Client: The binding site on this target is a helical surface where leucines and an alanine sit among lysines and glutamates. A binder has to cover the oily patches without leaving charged groups unpaired. The target is a DUF1273 domain-containing protein from Bacillota, and the starting binder is a nanobody, numbered straight along its chain.

Target sequence: MRKDITEYKMATITGRQLKIEQTELPENIRRVAFTGHRDLKKYPDFSALKLYEAAEKCILRGAKEFYCGMARGFDLLAGECVLSLKKLYPDIKLVAYIPFETQYETMTDEEIARYMHLKDCADPLLSETFFDSYVRWCMTYRDDRLVEKADVLIAFLREEKGGTAYTVKKFLRKKGDAVLYV

Starting nanobody: QVQLVESGGGLVQAGGSLKVSCAASGRPFVIYALAWFRQAPGKEREFVSGIDWDGRTYYADSVKGRFTISRDNTKNTVSLQMDSLKPEDTAVYYCAAALLLGGRYDDPSAYDYWGQGTQVTVSS

Co-folded model of the target and the binder:
């Protein structure tokens, strides 16, 4: 029987050391996008070091633009990772792809403070807010724009279903296999 | 990898001042958030002060107004100036570093690297 591509990736993680594998990165990378889960407390295996290493690996291969969906959880940490690495690599840019103007309104006060700081530091020319208010498809629209821009996707994927799995599947289908799983 | 080494601890009378410093080696210091924690005998380690990679500072309520954290990215050091010291400040002071805090500046589990500590003793 056929397995879903997300199931294939997830199933090979459990119970063994996998260097999953990360395909060979392109020699020249320009644009990187992030995708990952919103509730990181569910996933105690998250590693800031792996996120930094993945992003820095892309920088060393030429990446200049880092596209962030600005959602709570992984996206906020990914944006902060980019701002921190900008201290070493001043030419890199954080690009905020915001699905709607008030994306932050369900976040905690601490998350809103981080969100607003990232938005203030993001490149104003490349960053976009796609809709004035919530519409049912706004998250998918934003994710499609991330996939279209990215040469490489950095993914924190732990579930077979959900927005992260969908974004990874779309990238694999439309852009190829340059996904760094963190 | 980063290694952290504290210095500057010692004995001081109540009301006095002391500066502890932490030197880091390894990966460039500028990308780390940094903090001081302290632990008195028989007590749990507690947050004292922190400074993130963009220079934002944080203080425990018990030390606000008396302690000042600073970082020098060219010397790879973080320092804690401690003024108006009280006997209750007596502890081993630990330097800690993290790549990402995610807002968890006062949570010891958010910090990846730790020094071995320096003793600060405040006498009456």
């Amino acid at each position: 029987m056929r397995k879903d591509i997300t199931e294939y990736k997830m199933a090979t993680i459990t119970g063994r050391q996998l260097k999953i594998e990360q395909t060979e990165l392109p020699e020249n990378i320009r644009r990187v996008a992030f995708t990952g889960h919103r509730d990181l407390k569910k996933y105690p295996d998250f590693s800031a070091l792996k996120l930094y290493e993945a992003a820095e690996k892309c920088i060393l291969r030429g990446a200049k633009e880092f596209y962030c969906g600005m959602a709570r959880g992984f996206d906020l940490l990914a944006g902060e990772c980019v701002l921190s690495l900008k201290k070493l690599y001043p030419d890199i840019k954080l690009v905020a792809y915001i699905p709607f103007e008030t994306q932050y309104e369900t976040m905690t006060d601490e998350e809103i403070a981080r969100y607003m700081h990232l938005k203030d530091c993001a490149d104003p020319l490349l960053s976009e807010t796609f809709f004035d208010s919530y519409v049912r498809w706004c998250m998918t629209y934003r994710d499609d724009r991330l996939v279209e821009k990215a040469d490489v996707l950095i993914a924190f994927l732990r579930e077979e279903k959900g927005g992260t799995a969908y974004t990874v599947k779309k990238f694999l289908r439309k852009k190829g296999d340059a996904v760094l799983y963190v | 990898q980063v290694q952290l080494v504290e210095s500057g601890g010692g004995l001081v009378q109540a009301g006095g001042s002391l500066k502890v410093s932490c030197a880091a080696s390894g990966r460039p210091f500028v990308i780390y958030a940094l903090a001081w924690f302290r632990q008195a005998p028989g007590k749990e380690r507690e947050f004292v002060s922190g400074i993130d990679w963009d220079g934002r500072t944080y203080y425990a309520d018990s030390v606000k107004g008396r302690f000042t954290i600073s970082r020098d990215n060219t010397k790879n050091t973080v320092s804690l100036q401690m003024d108006s010291l009280k006997p209750e400040d007596t502890a081993v002071y630990y330097c800690a570093a993290a790549l990402l805090l995610g807002g968890r500046y006062d949570d010891p589990s958010a910090y990846d690297y730790w020094g071995q500590g320096t003793q600060v003793t405040v006498s009456s």

How does the starting design meet that surface?

Consultant: Mostly through its three binding loops. In CDR1, R27 forms a salt bridge with the target's E56, while P28, V30 and I31 lie against L88. In CDR2, W53 covers L83, S84 and K87, and D54 hydrogen-bonds to H117. In CDR3, L99 and L100 reach the oily area around A48, L49, Y52 and L77, and the backbone of G102 hydrogen-bonds to the target's R114. These structures and every outcome we discuss are computed, not measured, so each verdict on binding is a prediction.

Client: Start in CDR3, with L99->I. It swaps one oily side chain for another of the same size. What happens?

Consultant: The substitution is predicted to be neutral, so the baseline stays as it is. I99 still touches the target's Y52 but loses L49 and the backbone hydrogen bond to Y52. Elsewhere, I31 loses its backbone hydrogen bond to S84, and L100 loses its contact with Y52. The contacts alone would suggest a weaker design, and they don't explain why the prediction holds level.

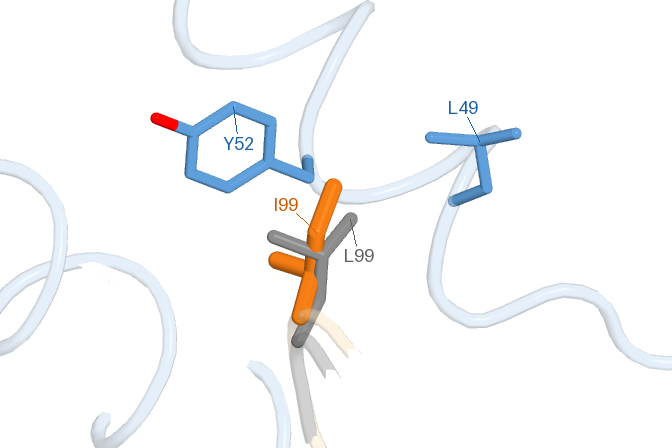
L99->I beside the target's L49 and Y52, with the old side chain in gray, the new one in orange and the target residues in blue. These views use one predicted model apiece and draw its polar contacts as dashes; the text goes by what most predictions agree on, which may be fewer bonds.

Client: What if that same change is joined by one in CDR2 and another in CDR3: W53->F + L99->I + G102->R?

Consultant: Predicted binding is far weaker, and the baseline is kept. The model doesn't settle on a reliable placement for this design, so its contacts can't be compared with the old ones. L99->I is neutral by itself, which points toward the other two substitutions or the combination. One possibility is that a large, charged arginine fits poorly where glycine sat, but this design cannot isolate that.

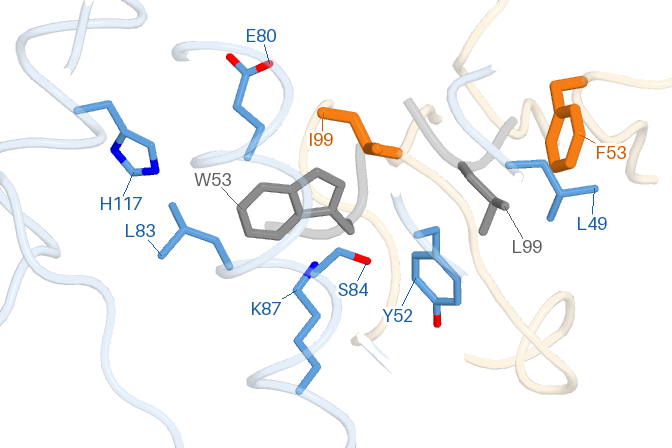
W53->F and L99->I, shown near the target's L49, Y52, L83, S84, K87 and H117.

Client: Now CDR1 of the starting design. P28 rests against the target's L88. How does P28->T do?

Consultant: It outperforms the baseline in silico by a plain margin and becomes the new baseline. T28 keeps the contact with L88. Next to it, I31 gives up its backbone hydrogen bond to S84 and lies against that residue instead. That is a small rearrangement, and the contacts don't account for the gain.

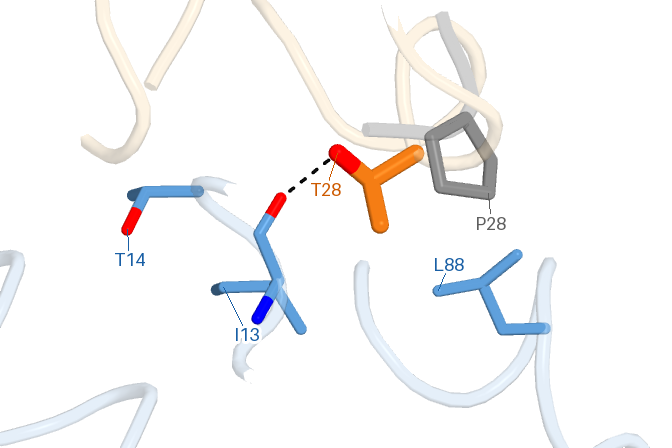
P28->T, shown with the target's L88, I13 and T14.

Client: With T28 in place, I31 touches Y52, S84 and L88. What does I31->T do, trading an oily side chain for a smaller, more polar one?

Consultant: This design is predicted to be strongly deleterious, so I31 stays in the baseline. T31 still touches Y52 and L88, and its backbone hydrogen-bonds to S84. The losses are elsewhere: D54 no longer hydrogen-bonds to H117, and the backbone of L99 lets go of Y52. L100 also exchanges F46 for C81. The lost polar link to H117 may contribute to the drop, though that is an inference.

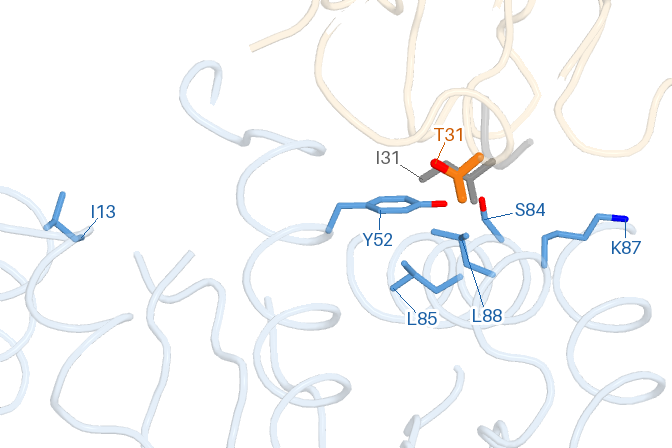
I31->T, shown with the target's Y52, S84 and L88.

Client: Next come two neighbors in CDR2 and one residue in CDR3: W53->F + D54->E + Y105->R. What is the verdict?

Consultant: Predicted binding is plainly stronger, and all three substitutions enter the baseline. F53 is smaller than tryptophan but still aromatic, and it covers the same L83, S84 and K87. E54 keeps the negative charge and the hydrogen bond to H117, and its longer side chain also rests against that histidine. Position 105 has no lasting contact with the target before or after. The fuller contact with H117 may help, but the three changes arrive together and can't be credited separately.

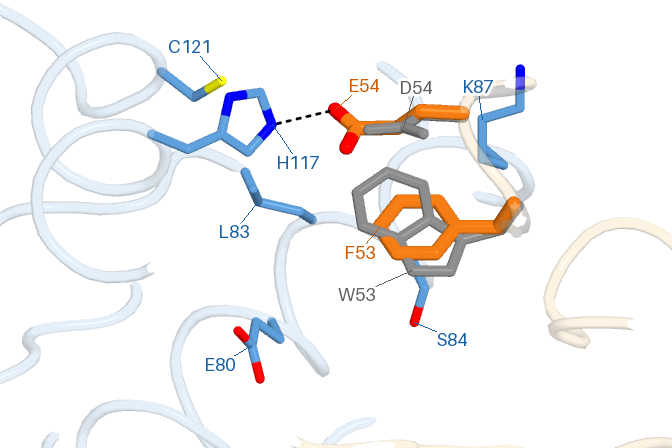
W53->F and D54->E, shown with the target's L83, S84, K87 and H117.

Client: From that baseline, consider E54->S + L99->E + G102->A. One shortens an acidic side chain, one puts a charge in place of a leucine, and one adds a methyl group to a glycine.

Consultant: The design underperforms the baseline in silico by a wide margin and is set aside. The nanobody also settles in a different pose. S54 loses H117 and lies near E80 and L83 instead. E99 has no lasting contact, where L99 had met A48, L49 and Y52, and A102 lacks the backbone hydrogen bond to R114 that G102 made. A charged glutamate is probably a poor match for the oily ground L99 covered, although the other two changes could share the blame.

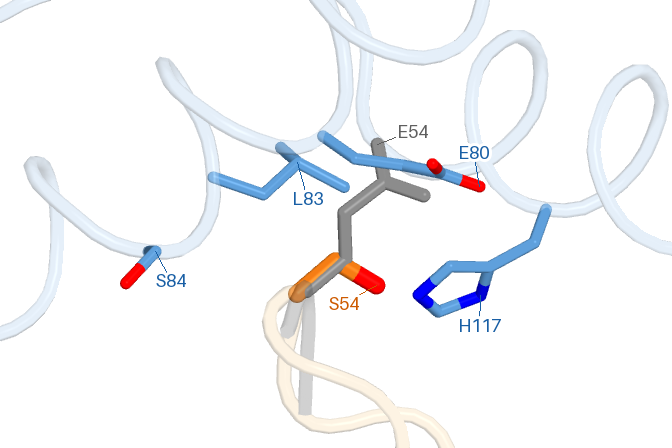
E54->S, with the old binder laid onto the new pose, near the target's E80, L83, S84 and H117.

Client: And V30->I + F53->T + L101->P? That is one substitution in each loop.

Consultant: Predicted to be strongly deleterious, so none of them is carried forward. I30 keeps valine's contacts with K87 and L88, and position 101 has no lasting contact either way. At position 53, the phenylalanine's broad contact with L83, S84 and K87 gives way to a single hydrogen bond between T53 and S84. E54 leaves H117 to form a salt bridge with K87, R105 gains one with E110, and L99 loses A48 and its backbone bond to Y52. Losing the aromatic ring is a plausible cause, but this design doesn't isolate it.

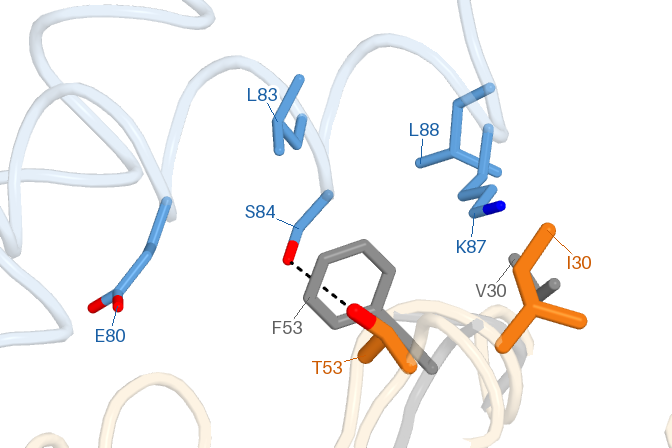
V30->I and F53->T, shown with the target's L83, S84, K87 and L88.

Client: G103 in CDR3 makes only glancing contact with the target's E110 and R114. Does G103->I make better use of it?

Consultant: No, predicted binding is plainly weaker, and G103 stays. I103 does rest against E110, and R105 gains a salt bridge with that same glutamate. More contact doesn't mean a better prediction here. The likely reason is that an oily side chain gains little beside a charged one.

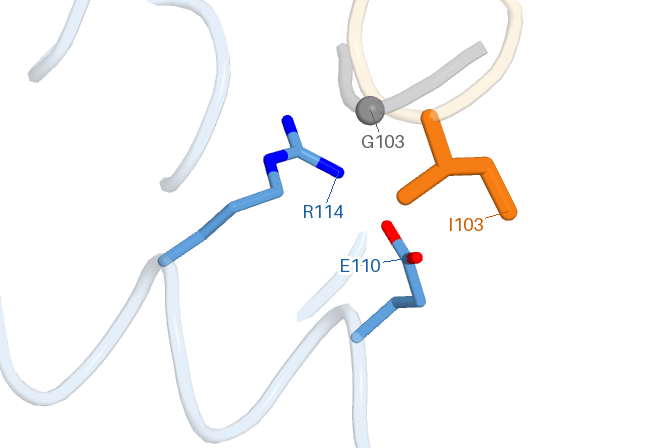
G103->I, shown with the target's E110 and R114.

Client: Then I31->T + Y32->A in CDR1, with R56->S in CDR2. I31->T has been tried alone, but on an earlier baseline. How does the set fare?

Consultant: It is predicted to be strongly beneficial, and all three substitutions join the baseline. T31 keeps the contacts with Y52, S84 and L88 and adds a hydrogen bond to Y52. Position 32 has no lasting contact before or after, while S56 gives up only a faint touch on H117. In CDR3, L100 gains L51 but loses E80, D112 reaches L49, and L99 loses A48 and its backbone bond to Y52. The new hydrogen bond may help. Still, the same threonine does badly alone in a background with W53, D54 and Y105, so its value seems to depend on what surrounds it.

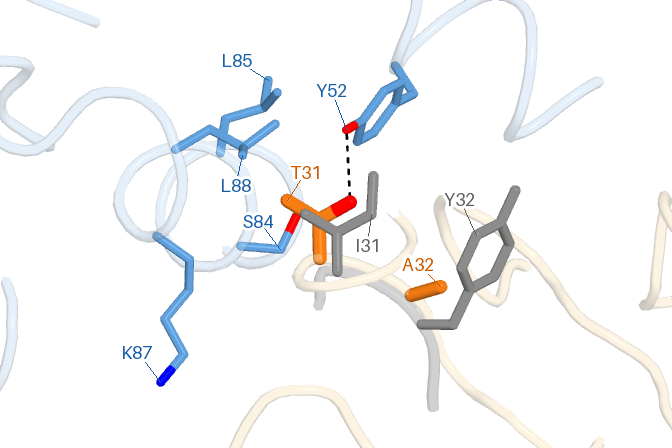
I31->T and Y32->A, shown with the target's Y52, S84, K87 and L88.

Client: On this baseline, what about F53->P + L101->Y + D112->L?

Consultant: Predicted binding is far weaker, the pose is different, and the baseline holds. P53 has no lasting contact, while Y101 moves onto L83, S84, K87 and H117, and its backbone hydrogen-bonds to S84. L112 spreads over A48, L49 and Y52. The tyrosine thus occupies much of the ground that F53 covered. That exchange may favor the altered pose, but the three substitutions can't be separated.

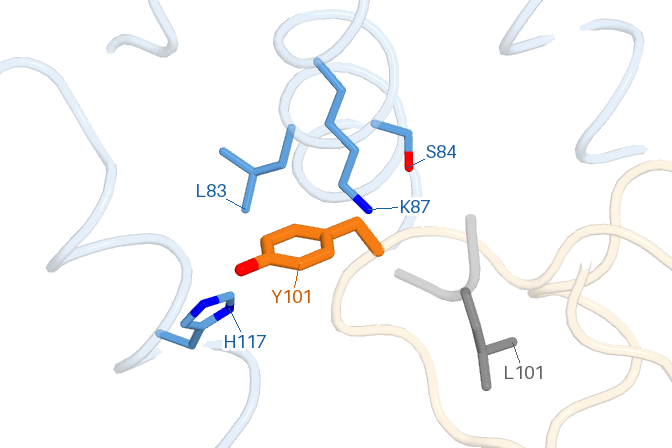
L101->Y, with the old binder laid onto the new pose, near the target's L83, S84, K87 and H117.

Client: Try smaller polar residues in CDR1 and a larger aromatic in CDR3: V30->S + T31->S + Y113->W.

Consultant: The design is far behind the baseline in silico, and nothing carries over. S30 keeps only a faint touch on K87 and loses L88. S31 drops the hydrogen bond to Y52 and the contacts around it, leaving a backbone hydrogen bond to S84. W113 grazes L49 just as Y113 did, and L100 trades Y52 for E80. Small serines probably cover too little of this surface, though the blame can't be divided among the three.

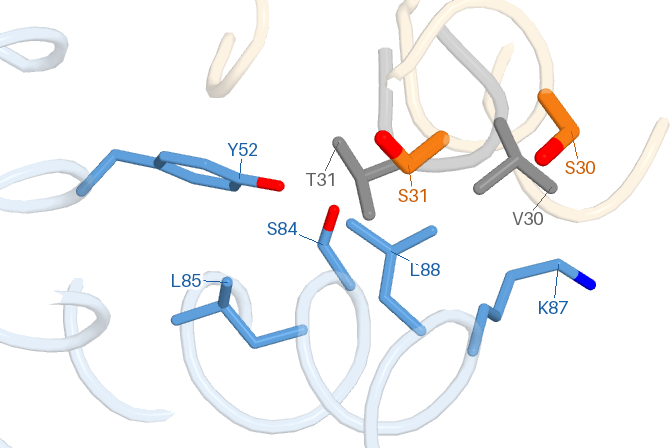
V30->S and T31->S, shown with the target's Y52, S84, K87 and L88.

Client: What about V30->G + E54->V + Y113->F, which removes one side chain, neutralizes another and trims a hydroxyl from a third?

Consultant: Predicted to be strongly deleterious, so the baseline is unchanged. G30 no longer reaches K87 or L88, and V54 has neither the hydrogen bond to H117 nor the contact with it. F113 sits more firmly against L49. T28 loses L88, and T31 exchanges Y52 for K87. Valine can't replace glutamate's charge, and glycine has no side chain to offer. Either loss could matter, and the design doesn't say which matters more.

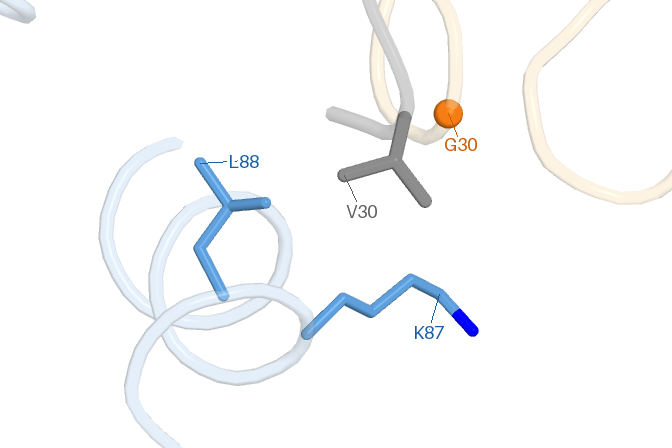
V30->G, shown with the target's K87 and L88.

Client: Here is a single substitution in CDR2: F53->W. It restores the larger aromatic of the starting design. Does it help?

Consultant: It is predicted to be strongly deleterious, and F53 remains. W53 touches only K87, losing L83 and S84. The effects spread into CDR1, where T28 loses L88 and V30 loses both K87 and L88, while T31 gains a backbone hydrogen bond to S84. In the starting design, W53 covers all three residues, so tryptophan can fit there. The inference is that its extra bulk doesn't suit the present surroundings.

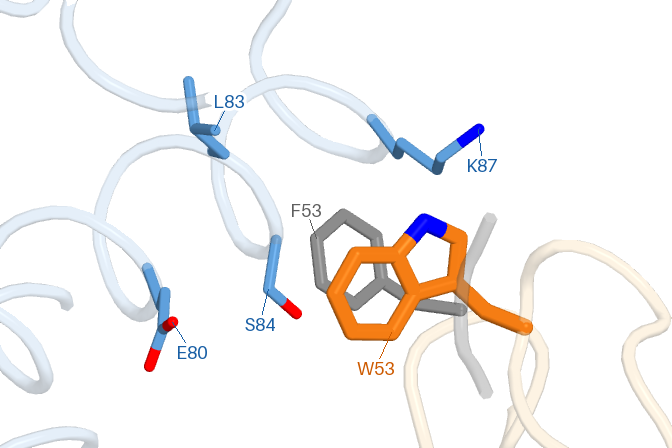
F53->W, shown with the target's L83, S84 and K87.

Client: R27, at the start of CDR1, now has only a slight contact with the target's E56. Is R27->N tolerated?

Consultant: No, predicted binding is far weaker, and R27 is kept. The pose shifts, bringing N27 against Y52 and L88, with a backbone hydrogen bond to S84. Meanwhile T28 and V30 lose L88, and T31 loses its contact with Y52. Asparagine lacks the positive charge that suits a site near E56, which may be part of the reason.

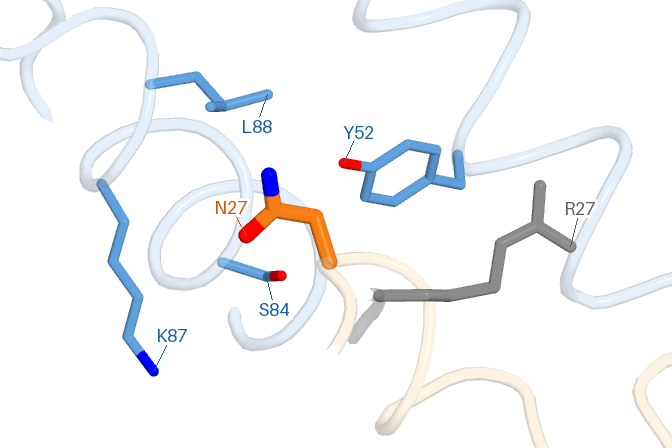
R27->N, with the old binder laid onto the new pose, near the target's Y52, S84, K87 and L88.

Client: Consider T31->Q + L99->M + D112->Y, three longer or bulkier side chains at contact positions.

Consultant: This design underperforms by a wide margin in silico, and the baseline stands. The model gives no placement firm enough to read, so what Q31, M99 and Y112 do at the surface is unknown. The added size may be hard to accommodate, but nothing here shows which substitution does the harm.

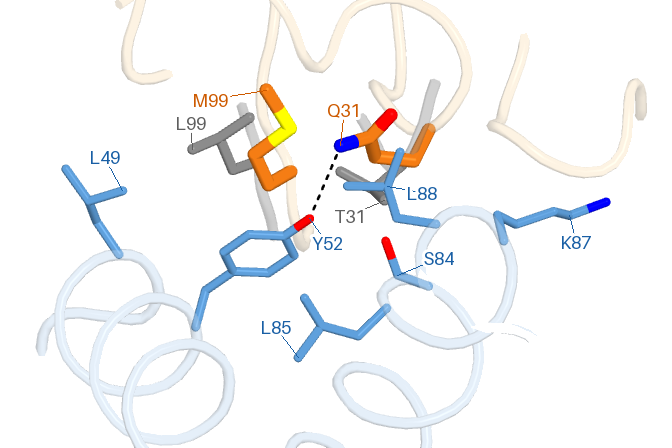
T31->Q and L99->M, shown with the target's L49, Y52, S84 and L88.

Client: And A32->Y + F53->W + R105->Y, which returns three positions to their starting residues?

Consultant: Predicted binding is far weaker, so all three are dropped. W53 keeps S84 and K87 but loses L83. Positions 32 and 105 have no lasting contact in either version. T31 gains a backbone hydrogen bond to S84, L100 gains E80, and D112 loses L49. F53->W is strongly deleterious alone on this same baseline, so it probably accounts for much of the drop. The other two remain unjudged.

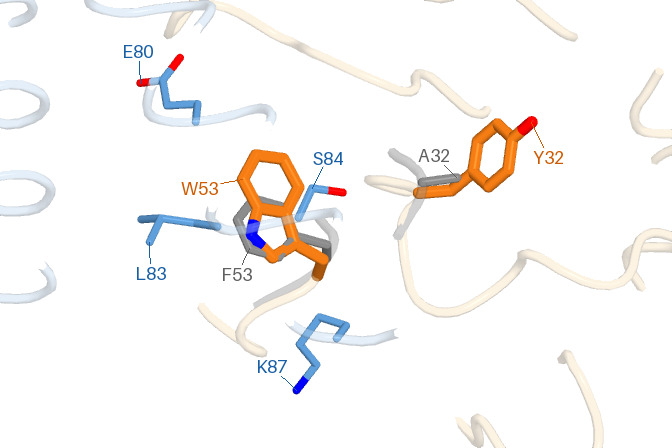
F53->W and A32->Y, shown with the target's L83, S84 and K87.

Client: That is the last substitution. Which design stands at the end?

Consultant: The baseline set by I31->T + Y32->A + R56->S, which also carries P28->T and W53->F + D54->E + Y105->R. It is predicted to bind far more strongly than the starting design.

Final nanobody: QVQLVESGGGLVQAGGSLKVSCAASGRTFVTAALAWFRQAPGKEREFVSGIDFEGSTYYADSVKGRFTISRDNTKNTVSLQMDSLKPEDTAVYYCAAALLLGGRRDDPSAYDYWGQGTQVTVSS

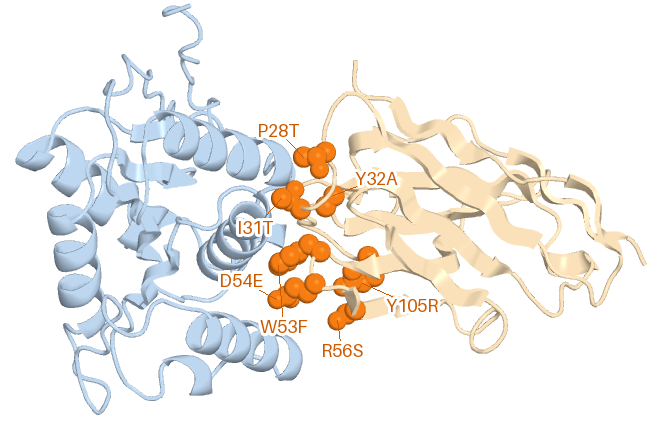
The whole final complex, with the target in pale blue, the binder in pale orange and the side chains that differ from the start as orange spheres.

Client: So what does this target want from a binder?

Consultant: The predictions favor a compact, mostly oily interface with a few well-placed polar groups. In CDR2, they favor an aromatic at 53 over L83, S84 and K87. Phenylalanine is the best fit in the final surroundings, where tryptophan alone is costly, and designs with threonine or proline there also fall. At 54, they favor an acid long enough to hold H117, since the designs with serine or valine do poorly, though always alongside other changes.

In CDR1, threonine at 28 is a clear gain, and arginine at 27 is worth keeping near E56. Valine at 30 suits K87 and L88, and the designs that replace it all fall, but never with that change alone. Threonine at 31 works in the final design, beside Y52, S84 and L88, yet fails alone in an earlier one, so it should be judged in context.

In CDR3, L99 and L100 cover the oily ground around L49 and Y52. Isoleucine is tolerated at 99 in the starting design, while a charge there looks risky. L100 is never varied, so its importance is inferred from its contacts alone. Glycine is favored at 103, and probably at 102.

What the predictions advise against is bulk added without regard to its neighbors, charge set on oily ground, and counting contacts as if each one were a gain.